The target is the phage gp6-like head-tail connector protein from Bacillaceae.

Target sequence: MTEQEKNDLLNDVKSYLRITWNEEDEDLSKMIDRNIAYFKTVTGSDVDFVNDGQNRQLLLDRCRYVRNHAVEEFEENFRSEIMNLQFRLYVVEETTNGTT

Starting nanobody, numbered sequentially along the chain: DVQLQESGGGSVQAGGSLTLSCTASGLTDDSYAMGWYRQAPGKERELIATISTSGRAKYKDSVQGRFIITRDNTGDNTKSTVTLQMNRLKPEDTAVYYCNTLNRRTNVLTWGQGTRVTVSS

Modelled complex:
Amino acid sequence: MTEQEKNDLLNDVKSYLRITWNEEDEDLSKMIDRNIAYFKTVTGSDVDFVNDGQNRQLLLDRCRYVRNHAVEEFEENFRSEIMNLQFRLYVVEETTNGTT
Amino acid sequence: DVQLQESGGGSVQAGGSLTLSCTASGLTDDSYAMGWYRQAPGKERELIATISTSGRAKYKDSVQGRFIITRDNTGDNTKSTVTLQMNRLKPEDTAVYYCNTLNRRTNVLTWGQGTRVTVSS
């Protein structure tokens, strides 16, 4: 992710969590980085949180659970969404023929 | 709505073979990927094989070389049938096997009800 993309994501997380102050920005950025790493672990792949709104919403929801001290409930409550993400990343689609 | 029907489960001795079948109906186009998961007793549901919209397969290492996923999208974009040929079965393959579909346009994932496979030692 570029620095601009990281800043946009931080702002989306703050908006989702209703945080209007800047004093937690470093801590929130670290939380976001850990949650991105979580999704890499559970999927085995890098996840696109920039161009895929479904993935981005799942990251925002994980951030909300961490913020609210409920992270241990996240996997149970989002099991179907995590399985959906895992399946979407696992399926190999052919780059079909570069027909000339 | 997409509907999935699995069949072909049963009991077999170790070293034996089974063929599972899954028919997806209610499809709206040719944009559905399909897959097989399994859930062994006391374990989480595990992805074991996928087949892309164009028929490209991918396998988990534990089944690679023993299981073969194929699909038939012949002529009718409202239906697709996927099969899982399971060879050289081991007691560790004992599980409920679930078929699923992914609509690649909407990212909606739909599950079958499962079919039970028991492999005796």

Every verdict on binding here, like every structure, is computed rather than measured.

## Step 1: N107Q

The binder's Asn107, in CDR3, hydrogen-bonds to target Gln54, makes a backbone hydrogen bond with Asn84 and rests against Arg88. Lengthening it to glutamine is expected to hurt, so the starting design remains the current lead. Gln107 reaches target Asp52 but now touches Gln54 without a hydrogen bond, suggesting that the shorter amide is better placed.

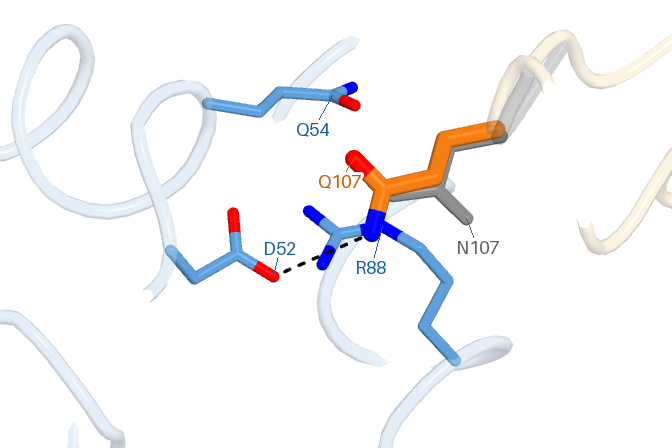
N107Q, with the old side chain in gray, the new one in orange and target Asp52, Gln54 and Arg88 in blue. Each close-up shows one of several predicted models, with close polar atoms joined by dashes; the text follows the consensus of the predictions, so the two can differ.

## Step 2: G35V+Y59L

Gly35 in CDR1 grazes target Phe87, and Tyr59 in CDR2 has a backbone hydrogen bond with target Tyr90. With valine and leucine in their places, the modelled interface deteriorates sharply, and the pair is dropped. No reliable pose emerges. Valine may crowd Phe87, but this step cannot separate the two substitutions.

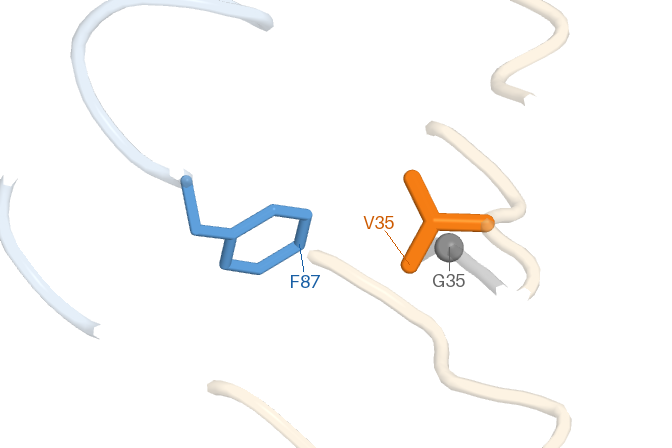
G35V beside target Phe87.

## Step 3: S52H+R56V

In CDR2, Ser52 lightly brushes target Val91, Val92 and Glu93, while Arg56 lies against target Val92 and Glu94. The variant is far inferior by the score and is set aside. It cannot be placed with confidence. A bulky ring at 52 or the loss of positive charge near Glu94 could be responsible.

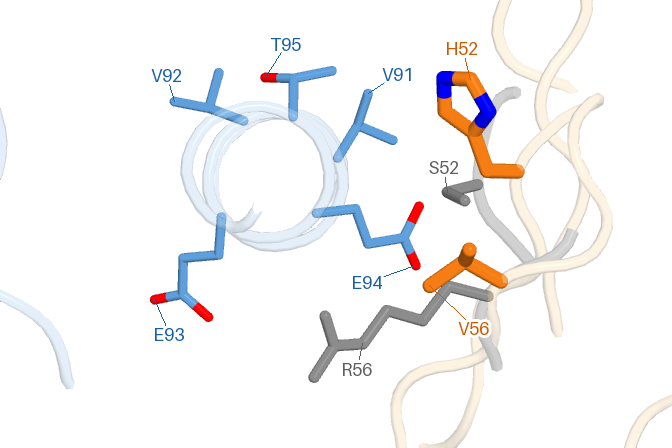
S52H+R56V along the target stretch from Val91 to Thr95.

## Step 4: N100L+R104L

Two CDR3 residues become leucine: Asn100, which touches target Phe87, and Arg104, which forms a salt bridge with target Glu93. This is expected to reduce affinity greatly, and the current lead stays. The binding geometry is uncertain. Leucine offers Glu93 no polar partner, although a poor fit at 100 is also possible.

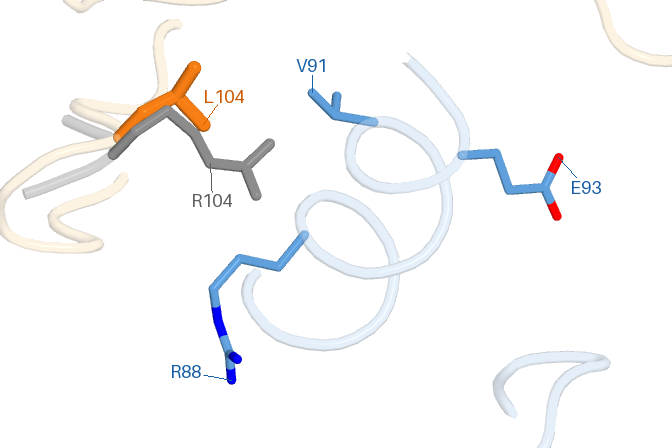
R104L with target Arg88, Val91 and Glu93.

## Step 5: T50W+N107T

Thr50 in CDR2 nestles among target Phe87, Tyr90 and Val91, and Asn107 in CDR3 bonds to target Gln54 and Asn84. Substituting tryptophan and threonine is expected to hurt badly, so neither is kept. The prediction settles on no trustworthy arrangement. The indole may be too large, and threonine may fall short of Gln54.

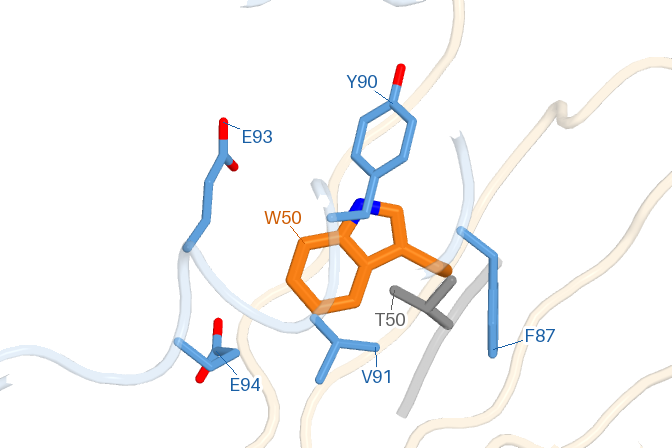
T50W among target Phe87, Tyr90 and Val91.

## Step 6: S54G+Y59V

In CDR2, Ser54 hydrogen-bonds to target Glu94, and Tyr59 has its backbone bond with target Tyr90. By the score, the variant is about level with the current lead, which is retained. Gly54 loses the Glu94 bond, while Val59 preserves the backbone bond. Elsewhere, binder Tyr37 bonds to the backbone of target Met83, and binder Glu44 approaches the like-charged target Glu75. Neither original side chain seems essential, though gains and losses may cancel.

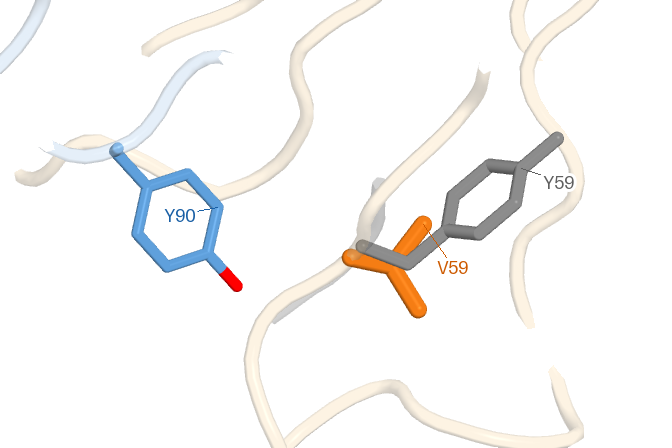
Y59V next to target Tyr90.

## Step 7: S52R

The binder's Ser52, at the fringe of target Val91, Val92 and Glu93, becomes arginine. The modelled interface deteriorates severely, and the substitution is discarded. There is no dependable pose to inspect. Despite the acidic residues nearby, this site probably suits a compact polar side chain better than a long cation.

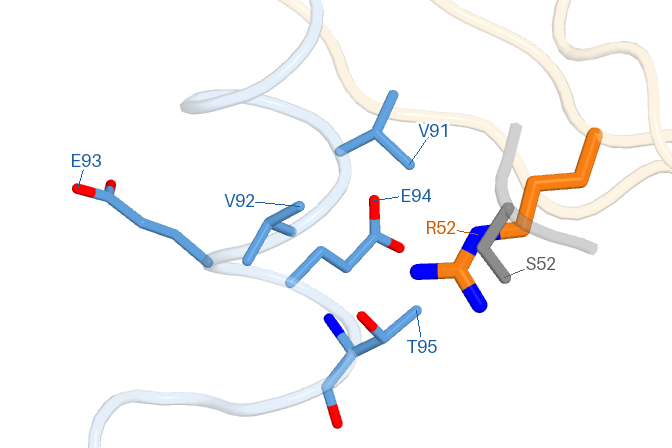
S52R with target residues Val91 through Thr95.

## Step 8: L102F

Leu102 in CDR3 leans on target Phe87 and Arg88. Phenylalanine here is inferior by the score, so leucine stays. The ring keeps both neighbours, but binder Ala33 shifts from target Val91 to Phe87, and binder Leu109 loses target Asn84. The larger, flatter side chain appears to disturb the surrounding fit.

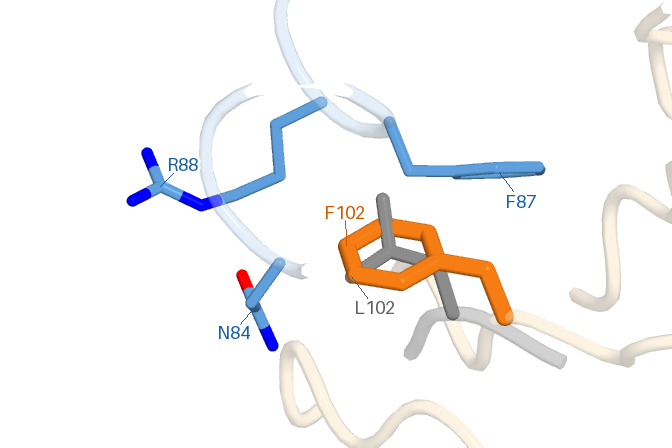
L102F near target Asn84, Phe87 and Arg88.

## Step 9: G35D+L109F

The binder's Gly35 sits at the edge of target Phe87, and Leu109 in CDR3 contacts target Asn84 and Phe87. Together, aspartate and phenylalanine are expected to reduce affinity by a wide margin, and the current lead stands. The complex is too uncertain to read. Either a charge or a second ring could be hard to accommodate beside Phe87.

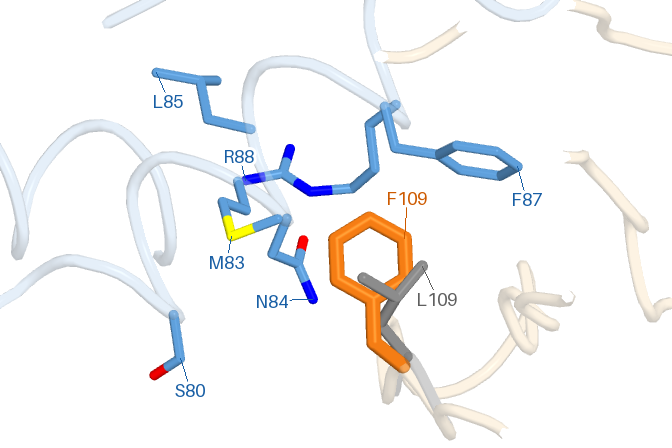
L109F overlaid on the current lead's pose, with target Met83, Asn84 and Phe87.

## Step 10: G35Y

Tyrosine alone replaces the binder's Gly35, which only skims target Phe87. The result is far inferior by the score and is not carried forward. No credible binding mode is found. Glycine's lack of a side chain probably leaves room that Phe87 needs, which would also fit steps 2 and 9.

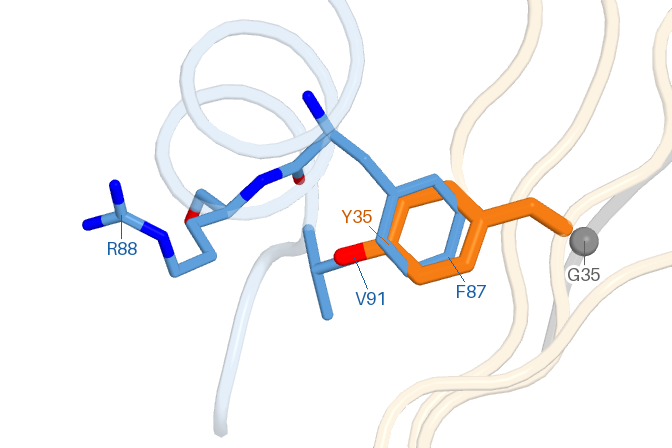
G35Y overlaid on the current lead's pose, with target Phe87, Arg88 and Val91.

## Step 11: V108Q

Val108 in CDR3 has only a glancing contact with target Asn84. Glutamine leaves predicted binding essentially unchanged and is not adopted. Gln108 has no persistent partner on the target, so this side chain likely points away from the interface.

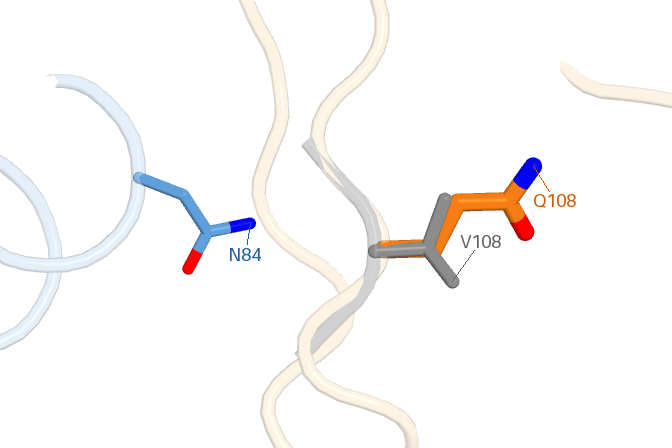
V108Q near target Asn84.

## Step 12: L102D

Aspartate replaces the binder's Leu102, which lies against target Phe87 and Arg88. The modelled interface deteriorates, and leucine is again retained. Asp102 still touches Phe87 but loses Arg88 despite their opposite charges, and binder Asn107 loses its backbone bond with target Asn84. Taken with step 8, this suggests a preference for a medium-sized aliphatic side chain.

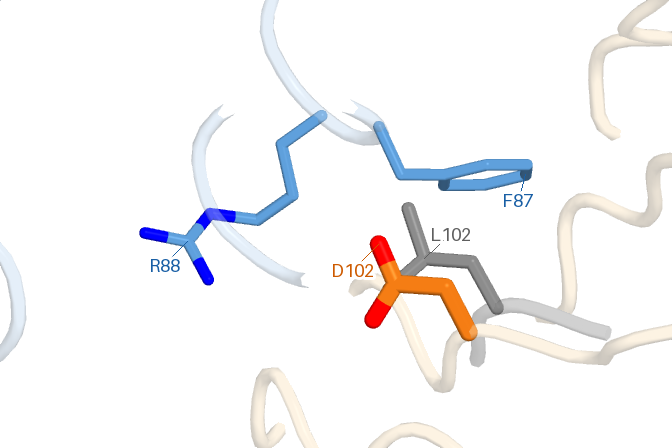
L102D with target Phe87 and Arg88.

## Step 13: T50L

The binder's Thr50, surrounded by target Phe87, Tyr90 and Val91, becomes leucine. This is expected to hurt a great deal, and the current lead holds. The variant has no convincing placement. Although the neighbours are hydrophobic, the space may be too tight for leucine, and likewise for the tryptophan of step 5.

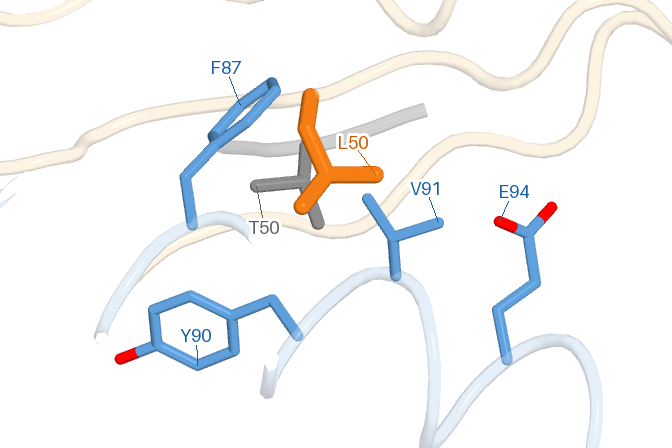
T50L among target Phe87, Tyr90 and Val91.

## Step 14: S54R+R104N

Ser54 in CDR2 hydrogen-bonds to target Glu94, and Arg104 in CDR3 pairs with the charge of target Glu93. The variant is superior by the score and becomes the current lead. Arg54 now lies along Glu94, Asn104 replaces the Glu93 salt bridge with a hydrogen bond, and binder Ala33 gains contact with target Phe87. Arginine may suit the acidic loop while asparagine preserves a polar link that leucine could not in step 4, but neither can be credited alone.

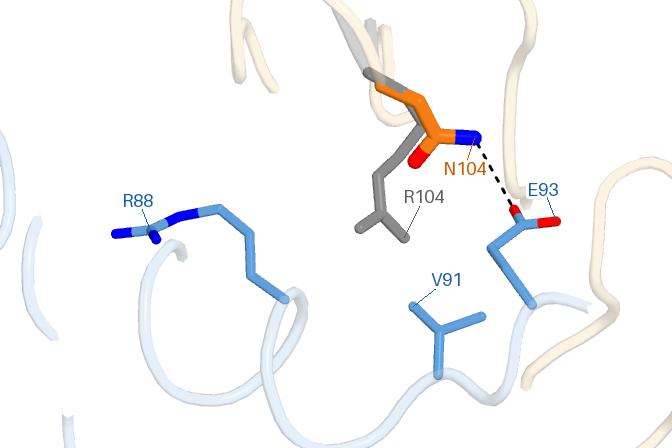
R104N with target Arg88, Val91 and Glu93.

## Step 15: L109M

In the new lead, CDR3 Leu109 touches target Asn84 and Phe87. With methionine there, the modelled interface improves, and L109M joins S54R+R104N in the current lead. Met109 keeps both contacts and also reaches target Met83. Its flexible, unbranched chain probably follows the helix surface more closely.

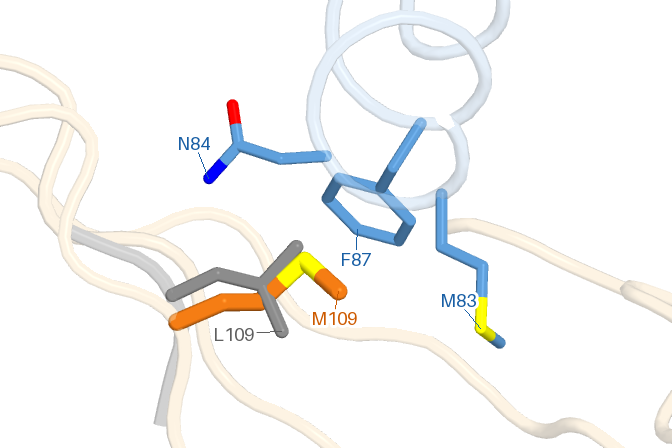
L109M beside target Met83, Asn84 and Phe87.

## Step 16: T53R+N107Y

Thr53 in CDR2 holds target Glu93 through backbone and side-chain hydrogen bonds, while binder Asn107 engages target Gln54, Asn84 and Arg88. The pair is expected to reduce affinity and is not kept. Arg53 trades its Glu93 bonds for a backbone bond with target Glu94. Tyr107, like glutamine earlier, bonds to target Asp52 instead of Gln54. Binder Ser52 and Asn104 also lose their hold on Glu93, and binder Lys58 its bond to the backbone of target Tyr90. Either substitution may be unsettling this polar network.

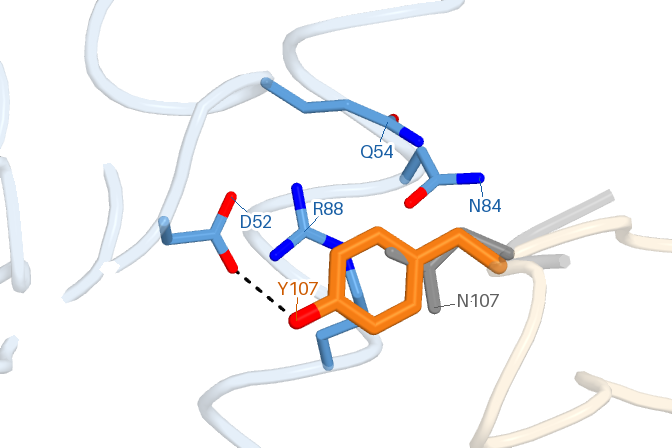
N107Y with target Asp52, Gln54, Asn84 and Arg88.

## Step 17: G35V+S52G

In the current lead, Gly35 lies just within reach of target Phe87, and Ser52 rests against target Glu93. The variant is markedly inferior by the score and is dropped. Its position on the target is unresolved. Crowding by valine would match the other results at 35, though removing the serine side chain may contribute.

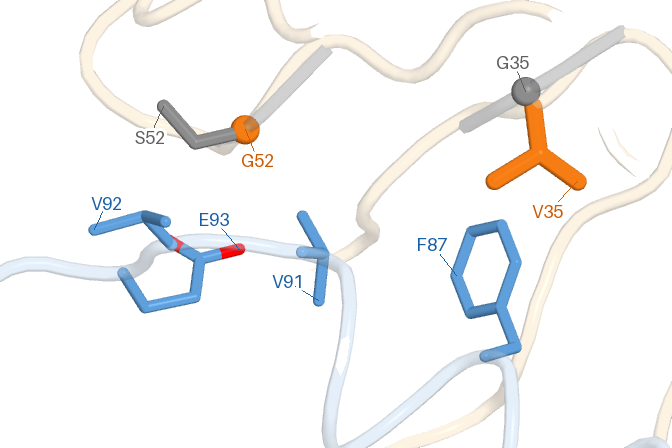
G35V+S52G overlaid on the current lead's pose, with target Phe87, Val91, Val92 and Glu93.

## Step 18: G35D

Aspartate alone replaces the binder's Gly35, at the margin of target Phe87. The modelled interface deteriorates steeply, so glycine stays. No reliable contacts can be assigned. Added bulk is again a likely cause, perhaps compounded by burying a charge. G35D could therefore account for step 9, leaving the effect of L109F unknown.

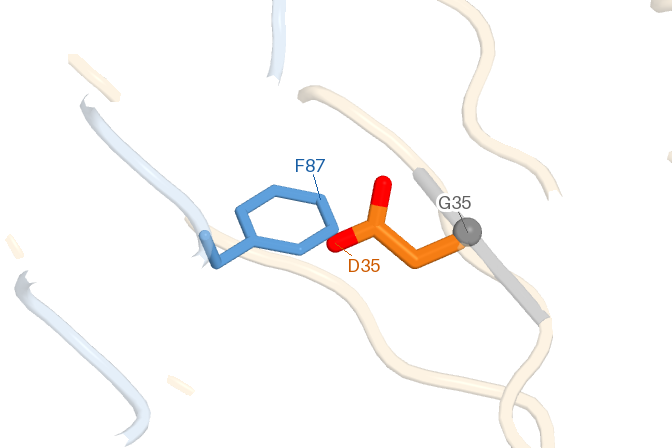
G35D overlaid on the current lead's pose, beside target Phe87.

## Final design

The best design carries S54R+R104N+L109M. It is far superior to the start by the score, and its interface is predicted with moderate confidence.

Final sequence: DVQLQESGGGSVQAGGSLTLSCTASGLTDDSYAMGWYRQAPGKERELIATISTRGRAKYKDSVQGRFIITRDNTGDNTKSTVTLQMNRLKPEDTAVYYCNTLNNRTNVMTWGQGTRVTVSS

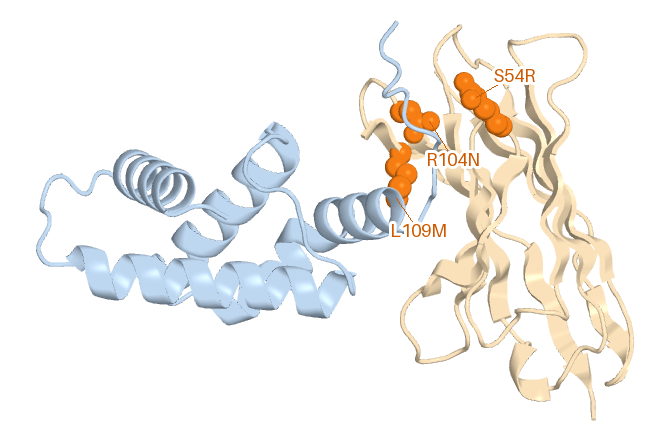
The whole final complex, with the target in pale blue, the binder in pale orange and the side chains from S54R+R104N+L109M as orange spheres.

## What the target wants

The predictions favor a close, largely nonpolar fit around the target's helical Met83, Phe87 and Tyr90 and the adjoining Val91. Binder Ala33, Tyr37, Leu47, Thr50, Asn100, Leu102, Met109 and Trp111 supply much of this surface, and binder residues 58 to 60 add backbone hydrogen bonds with Tyr90. Shape appears to matter: glycine is preferred at 35, compact threonine at 50, leucine at 102 and flexible methionine at 109.

Around this core, the predictions favor well-placed polar groups. Binder Ser52, Thr53 and Asn104 meet target Glu93, and binder Arg54 meets Glu94, with Arg54 and Asn104 supported only as a pair. The short amide of binder Asn107 suits target Gln54. Binder positions 59 and 108 appear more tolerant, accepting valine and glutamine respectively.

The changes to avoid in the binder are an added side chain at 35, extra bulk at 50 or 52, an aromatic or acidic residue at 102, and longer residues at 107 that give up the hydrogen bond to Gln54.